Variants of a minibinder against Mesoplasma florum guanylate kinase

The target was the guanylate kinase-like domain of Mesoplasma florum guanylate kinase.

Target sequence: GKVIIISGPSGVGKGSVNGELLTNKDLKLEYSVSMTTRAPREGEVNGVNYFFVSKEEFANAIVNNELIEYANFVGNSYGTPRKYVEEKLNEGKNVILEIEVDGATQVLRNEENVLSIFLMPPTLNELESRIKGRATESDDKIKARLDKALLEIPLKHNYDYVVENDSVENAVSKITDILI

Starting binder: QSFAWRVVYFKNRFRSLYADVMGWRARGPGADGAGEEAAALSARFDRILAAARRSFPDEPAVFEDFTYLRDIMKSLLRQ

Structure prediction before any mutation:
């Protein structure tokens, strides 16, 4: 099997695209459950939503090379456990990693047999609109999120495919064609 | 240096300089030496873009993305 990276700037809709792709059993896709230092929210289940660990446990996972990639997001750490991914690949499954671009860069540099897809909004104005549309946050925080997203865009040139997320349906259709 | 390494290298240079711009904005444009610091930061973006031009001579799409970033980041120094 292959590791499938679907990444892109914050607010581009990675989760919706990945969720829809996972409903297609013909693609033989497995979702990789991430490790996080964030506390579980109401209704979340360890080993299903995330592997919820302490900061010490996360640091030990890094030191022991137990993570394929890791990144910090909003004061917490997120990482991809190596063992699960390798097990699913050996079963002939493809494994989707829904990760931030910093983590994706780690995978692209260190791992073989990777298919990578960068999700773009149709325009930069659309990206701005989507980020502002989530605005229960201050103008400063909205600006910081937009600037981070803009700084990530040149990384698209390191991916196998760039797919516009004009709609989840269209993006999923294009990605399905790439995976077949 | 591989193509992918060079893209990451220049993206990280812009990210680092963006952090310096945000530090400048937090101190305020009225602070002592703020105008000189803004000019120095602006010149650093120009030098990074010039280096990117030399690093991607046959990749206009890559250079265009970094030019766009340079222009956006310099506008922050005027606000």
């Amino acid at each position: 099997g292959k590791v499938i990276i679907i990444s892109g700037p914050s607010g581009v809709g990675k989760g919706s695209v990945n969720g829809e792709l996972l409903t297609n059993k013909d693609l033989k896709l497995e979702y990789s459950v991430s490790m996080t230092t964030r506390a579980p929210r109401e209704g979340e289940v360890n080993g299903v939503n995330y592997f919820f660990v302490s900061k010490e446990e996360f640091a030990n996972a890094i030191v022991n090379n137990e993570l394929i990639e890791y990144a910090n997001f909003v004061g917490n750490s997120y990482g991809t456990p190596r063992k699960y991914v390798e097990e699913k690949l050996n079963e002939g499954k493809n494994v989707i990693l829904e990760i931030e671009v910093d983590g994706a860069t780690q995978v692209l540099r260190n791992e073989e047999n990777v298919l990578s897809i960068f999700l773009m909004p149709p325009t930069l104005n659309e990206l701005e609109s989507r980020i502002k549309g989530r605005a229960t946050e201050s103008d400063d925080k909205i600006k910081a999120r937009l600037d981070k997203a803009l700084l990530e865009i040149p990384l698209k040139h390191n991916y196998d495919y760039v797919v516009e997320n004009d709609s989840v349906e269209n993006a999923v259709s294009k990605i399905t064609d790439i995976l077949i | 240096q591989s193509f992918a390494w060079r893209v990451v290298y220049f993206k990280n240079r812009f990210r680092s300089l963006y952090a310096d711009v945000m530090g400048w904005r937090a101190r305020g444009p009225g602070a002592d030496g703020a105008g000189e610091e803004a000019a120095a930061l602006s010149a650093r973006f120009d030098r990074i873009l010039a280096a990117a031009r030399r690093s991607f001579p046959d990749e206009p799409a890559v250079f265009e993305d970094f030019t766009y970033l340079r222009d956006i980041m310099k506008s922050l120094l005027r606000q």

All structures and binding effects here were computed, and would need experiments to confirm them.

1. L69I, in binder helix 3, was expected to leave affinity intact. Isoleucine lay against the target's L150, L151 and P154, just as leucine had, while a few contacts shifted elsewhere. This nonpolar patch apparently accepted either branching pattern. The starting design remained the incumbent, the best design so far.

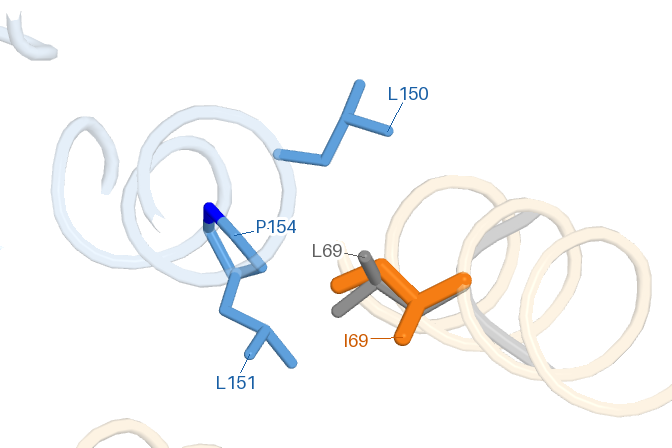
L69I beside target L150, L151 and P154, with the old side chain gray, the new one orange and target residues blue. Only one of the repeated predictions is pictured each time, with dashes for its possible hydrogen bonds; the text goes by what most predictions agree on, which may be fewer bonds.

2. With V7L in helix 1, the incumbent was predicted to remain by far the better binder. Valine had nestled against the target's L155 and N158, but the mutant could not be placed reliably, leaving no new contacts to compare. Leucine reaches farther from the backbone and may have overfilled a tight space.

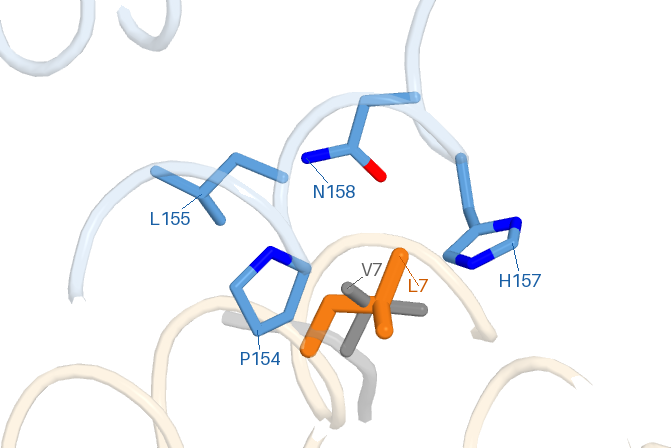
V7L with target P154, L155, H157 and N158.

3. Binding was modelled for K11N in helix 1, and the mutation helped greatly. Lysine had formed a salt bridge with target D102 and touched L151 and L155; asparagine kept only L155. Binder V8 also gained contact with target T105, while binder L69 lost target L150. Possibly, holding a positive charge beside two leucines had cost more than the salt bridge repaid. This design became the incumbent.

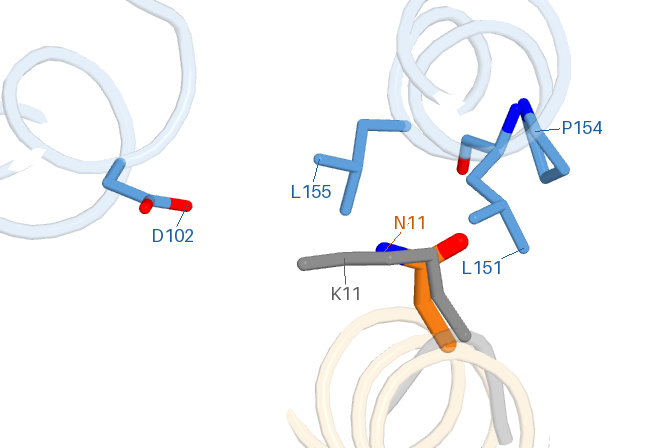
K11N with target D102, L151, P154 and L155.

4. Once N11Y/Y68F was made, the binder was predicted to grip more tightly than the incumbent. Y11 hydrogen-bonded to target D102 and spread across L151, E152 and L155, where asparagine had reached only L155. In helix 3, F68 kept tyrosine's contact with target L124 without the hydroxyl, and binder L69 regained target L150. Broader coverage at 11 or a less polar ring at 68 could have helped, and both mutations were carried forward.

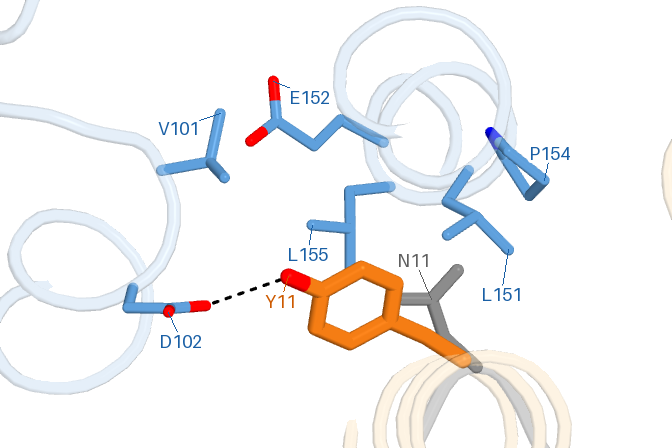
N11Y with target D102, L151, E152 and L155.

5. W5E/Y18R, both in helix 1, was computed to be neutral for binding. Neither residue at 5 touched the target consistently. Y18 had leaned on target D147 and L151, hydrogen-bonding to D147, whereas arginine bonded to the A144 backbone and touched K148. Binder R25 gained a salt bridge to target D140 but approached the like-charged K143, and binder L69 lost some packing. Gains and losses may have cancelled, and the incumbent stayed.

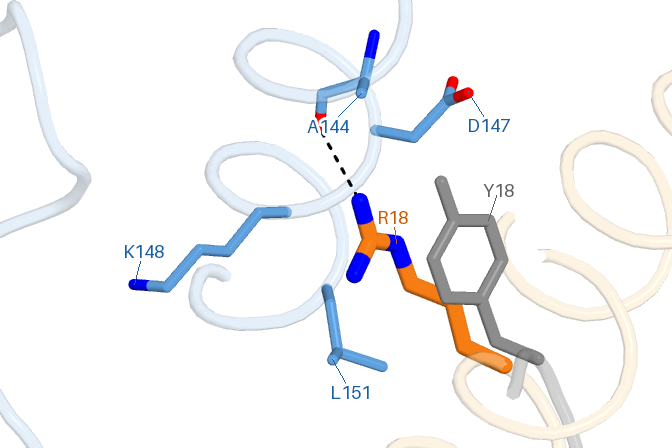
Y18R with target A144, D147, K148 and L151.

6. Against L69S/M73Y in helix 3, the incumbent was predicted to be much the stronger binder. L69 had covered the target's L150, L151 and P154, and M73 had met its L151. The mutant gave no trustworthy bound arrangement. Serine may have stripped away hydrophobic packing, or tyrosine may have crowded the interface, but neither was tested alone.

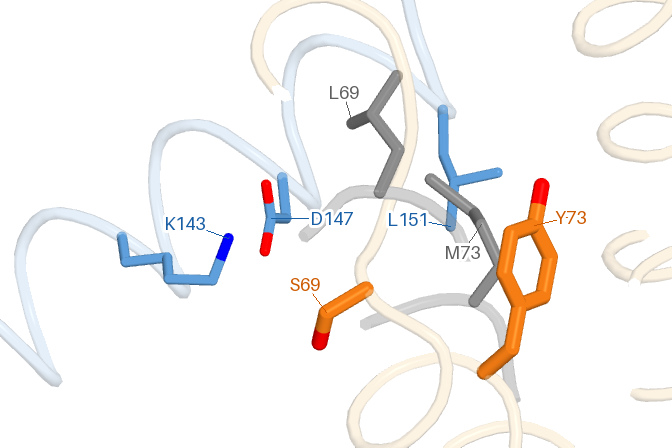
L69S/M73Y with target K143, D147 and L151, the old binder overlaid on the new pose.

7. Modelling A4M/I72R suggested that it helped binding slightly. In helix 1, methionine kept alanine's backbone hydrogen bond to target N158 and added packing against L108, R109 and N158. In helix 3, I72 had only grazed target L150, whereas arginine lay against it and formed a salt bridge with D147. Binder F68 also reached target L150. Longer reach at either position could explain the small gain, and both mutations joined the incumbent.

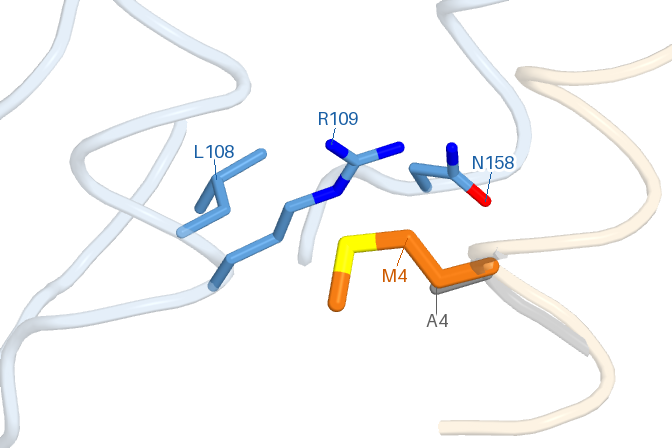
A4M with target L108, R109 and N158.

8. With M4S/V8N in helix 1, the binder was expected to hold on about as tightly as the incumbent. Serine preserved the backbone bond to target N158 but gave up methionine's packing. Asparagine traded valine's contact with target T105 for glancing ones with T105, R109, L155 and N158. Side-chain packing at 4 and 8 therefore seemed dispensable, though neither mutation was kept.

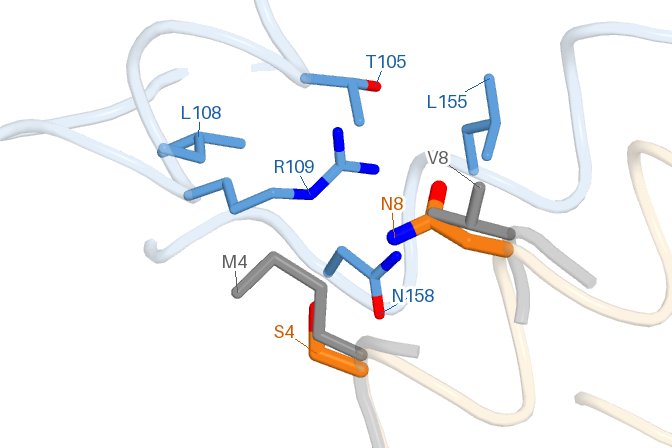
M4S/V8N with target T105, L108, R109, L155 and N158.

9. F45A, in helix 2, was expected to leave affinity unchanged. Neither phenylalanine nor alanine made lasting contact with the target, which probably explains the tolerance, although helix 3 lost some contacts with target L150 and L151. The incumbent retained F45.

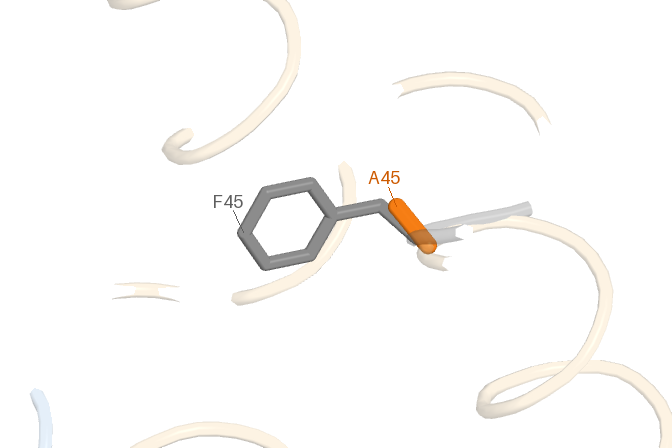
F45A, with no target residue near enough to draw.

10. R72W, in helix 3, gave a design predicted to match the incumbent. Arginine's salt bridge to target D147 disappeared, and tryptophan instead lay across D147, L150 and L151. Binder F68 and L69 both lost target L150. The broad ring may have compensated for these losses, and R72 stayed.

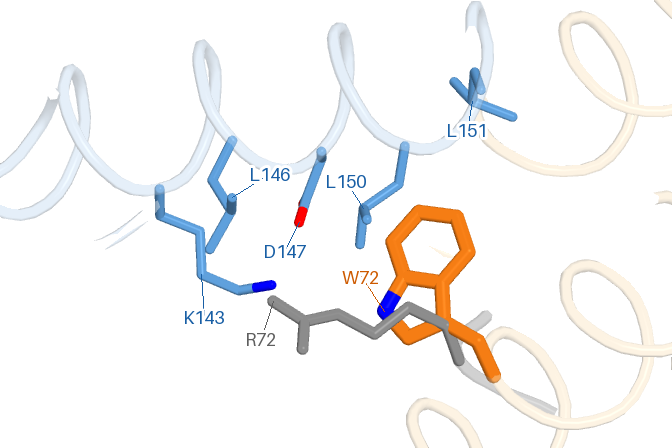
R72W with target D147, L150 and L151.

11. Binding was computed for W5G in helix 1, which neither helped nor hurt. Tryptophan rested against target R109 in the incumbent, while glycine scarcely reached it. Losing the whole ring so cheaply suggested that this contact was peripheral. The mutation was not carried forward.

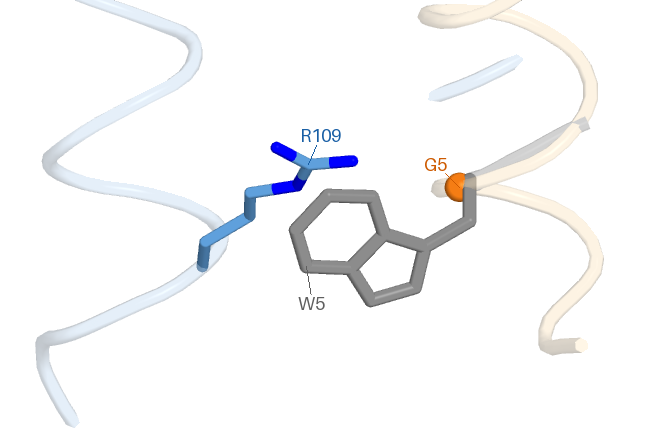
W5G with target R109.

12. Once M4R was made in helix 1, the predicted grip was about as tight as the incumbent's. Arginine kept the N158 contacts on the target and replaced packing against L108 and R109 with hydrogen bonds to the backbones of L108 and N158. Among other shifts, binder Q1 bonded to the backbone of target R109, and binder R72 lost its salt bridge. The exchange appeared even, and M4 stayed.

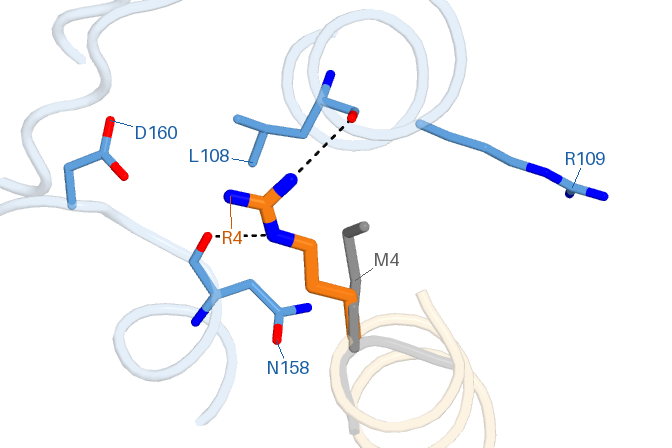
M4R with target L108, R109, N158 and D160.

13. Y11D, in helix 1, was predicted to be neutral relative to the incumbent. Aspartate lost the hydrogen bond to target D102 and the contacts with L151 and E152, keeping only L155. The contacts did not explain this tolerance. It hinted that removing lysine had mattered more than adding a ring, and cautioned against crediting design 4 to tyrosine alone. Y11 was retained.

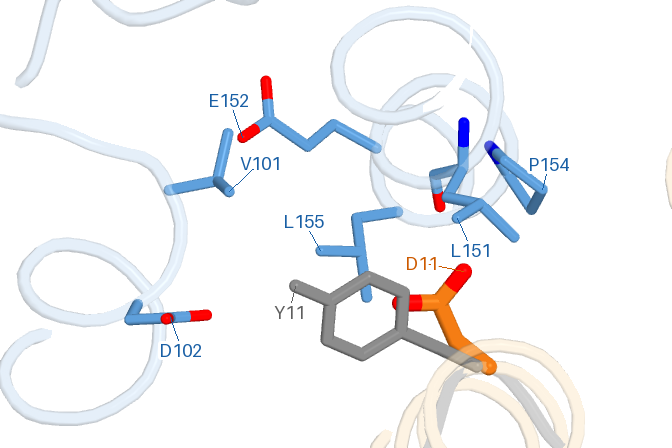
Y11D with target D102, L151, E152 and L155.

14. V8Q/R72W was expected to leave affinity where it was. In helix 1, glutamine kept valine's contact with target T105 and added a hydrogen bond to it. In helix 3, tryptophan again swapped the salt bridge for packing across target D147, L150 and L151. Binder Y11 lost its bond to target D102, and binder F68 and L69 lost target L150, perhaps offsetting any gain. The incumbent stood.

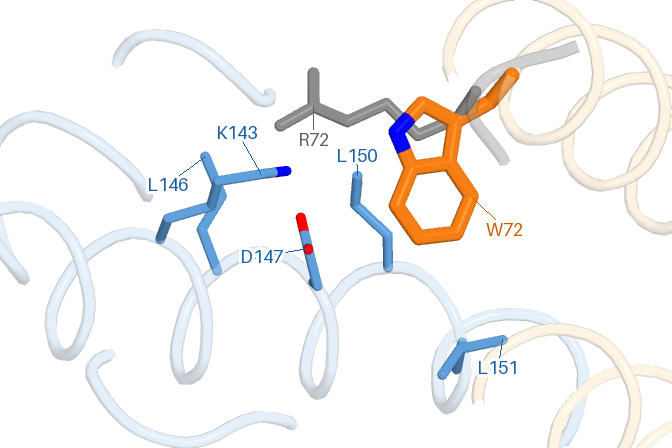
R72W with target K143, L146, D147, L150 and L151.

15. With V8D in helix 1, the incumbent was predicted to be matched as a binder. Aspartate left target T105 for a salt bridge with R109 and a hydrogen bond to N158, while binder W5 lost target R109. The cost of pulling water off charged groups may have absorbed the benefit, and V8 stayed.

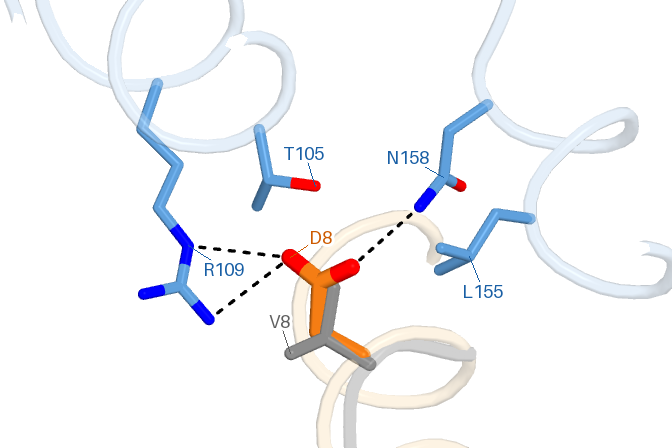
V8D with target T105, R109, L155 and N158.

The best overall was design 7, carrying A4M/K11Y/Y68F/I72R relative to the start. It had a confidently modelled interface and was predicted to bind far better than the starting design.

Final binder: QSFMWRVVYFYNRFRSLYADVMGWRARGPGADGAGEEAAALSARFDRILAAARRSFPDEPAVFEDFTFLRDRMKSLLRQ

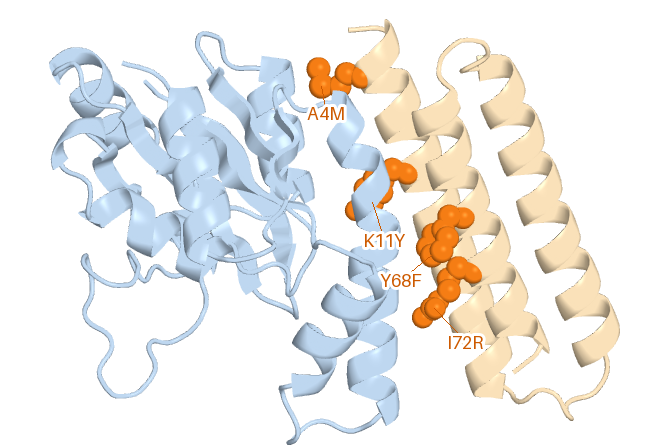
The final complex, with the target pale blue, the binder pale orange and side chains that differ from the start as orange spheres.

The predictions favored a binder whose helices 1 and 3 covered the target's nonpolar L150, L151, P154 and L155. That meant a compact valine at binder position 7 and leucine or isoleucine at 69, alongside F66, F68 and M73. Around that patch, binder R15 paired with target D102, binder Y18 with target D147, and binder D65 with target K156 and H157, although R15, D65 and F66 were never varied.

At binder position 11, the models preferred asparagine, tyrosine or aspartate to lysine, despite lysine's salt bridge. Position 72 accepted arginine or tryptophan, and positions 4, 5 and 8 were permissive, with extra polar bonds at 4 and 8 bringing no clear gain. The binder changes to avoid, on these predictions, were a return to lysine at 11, leucine at 7, and serine at 69 combined with tyrosine at 73.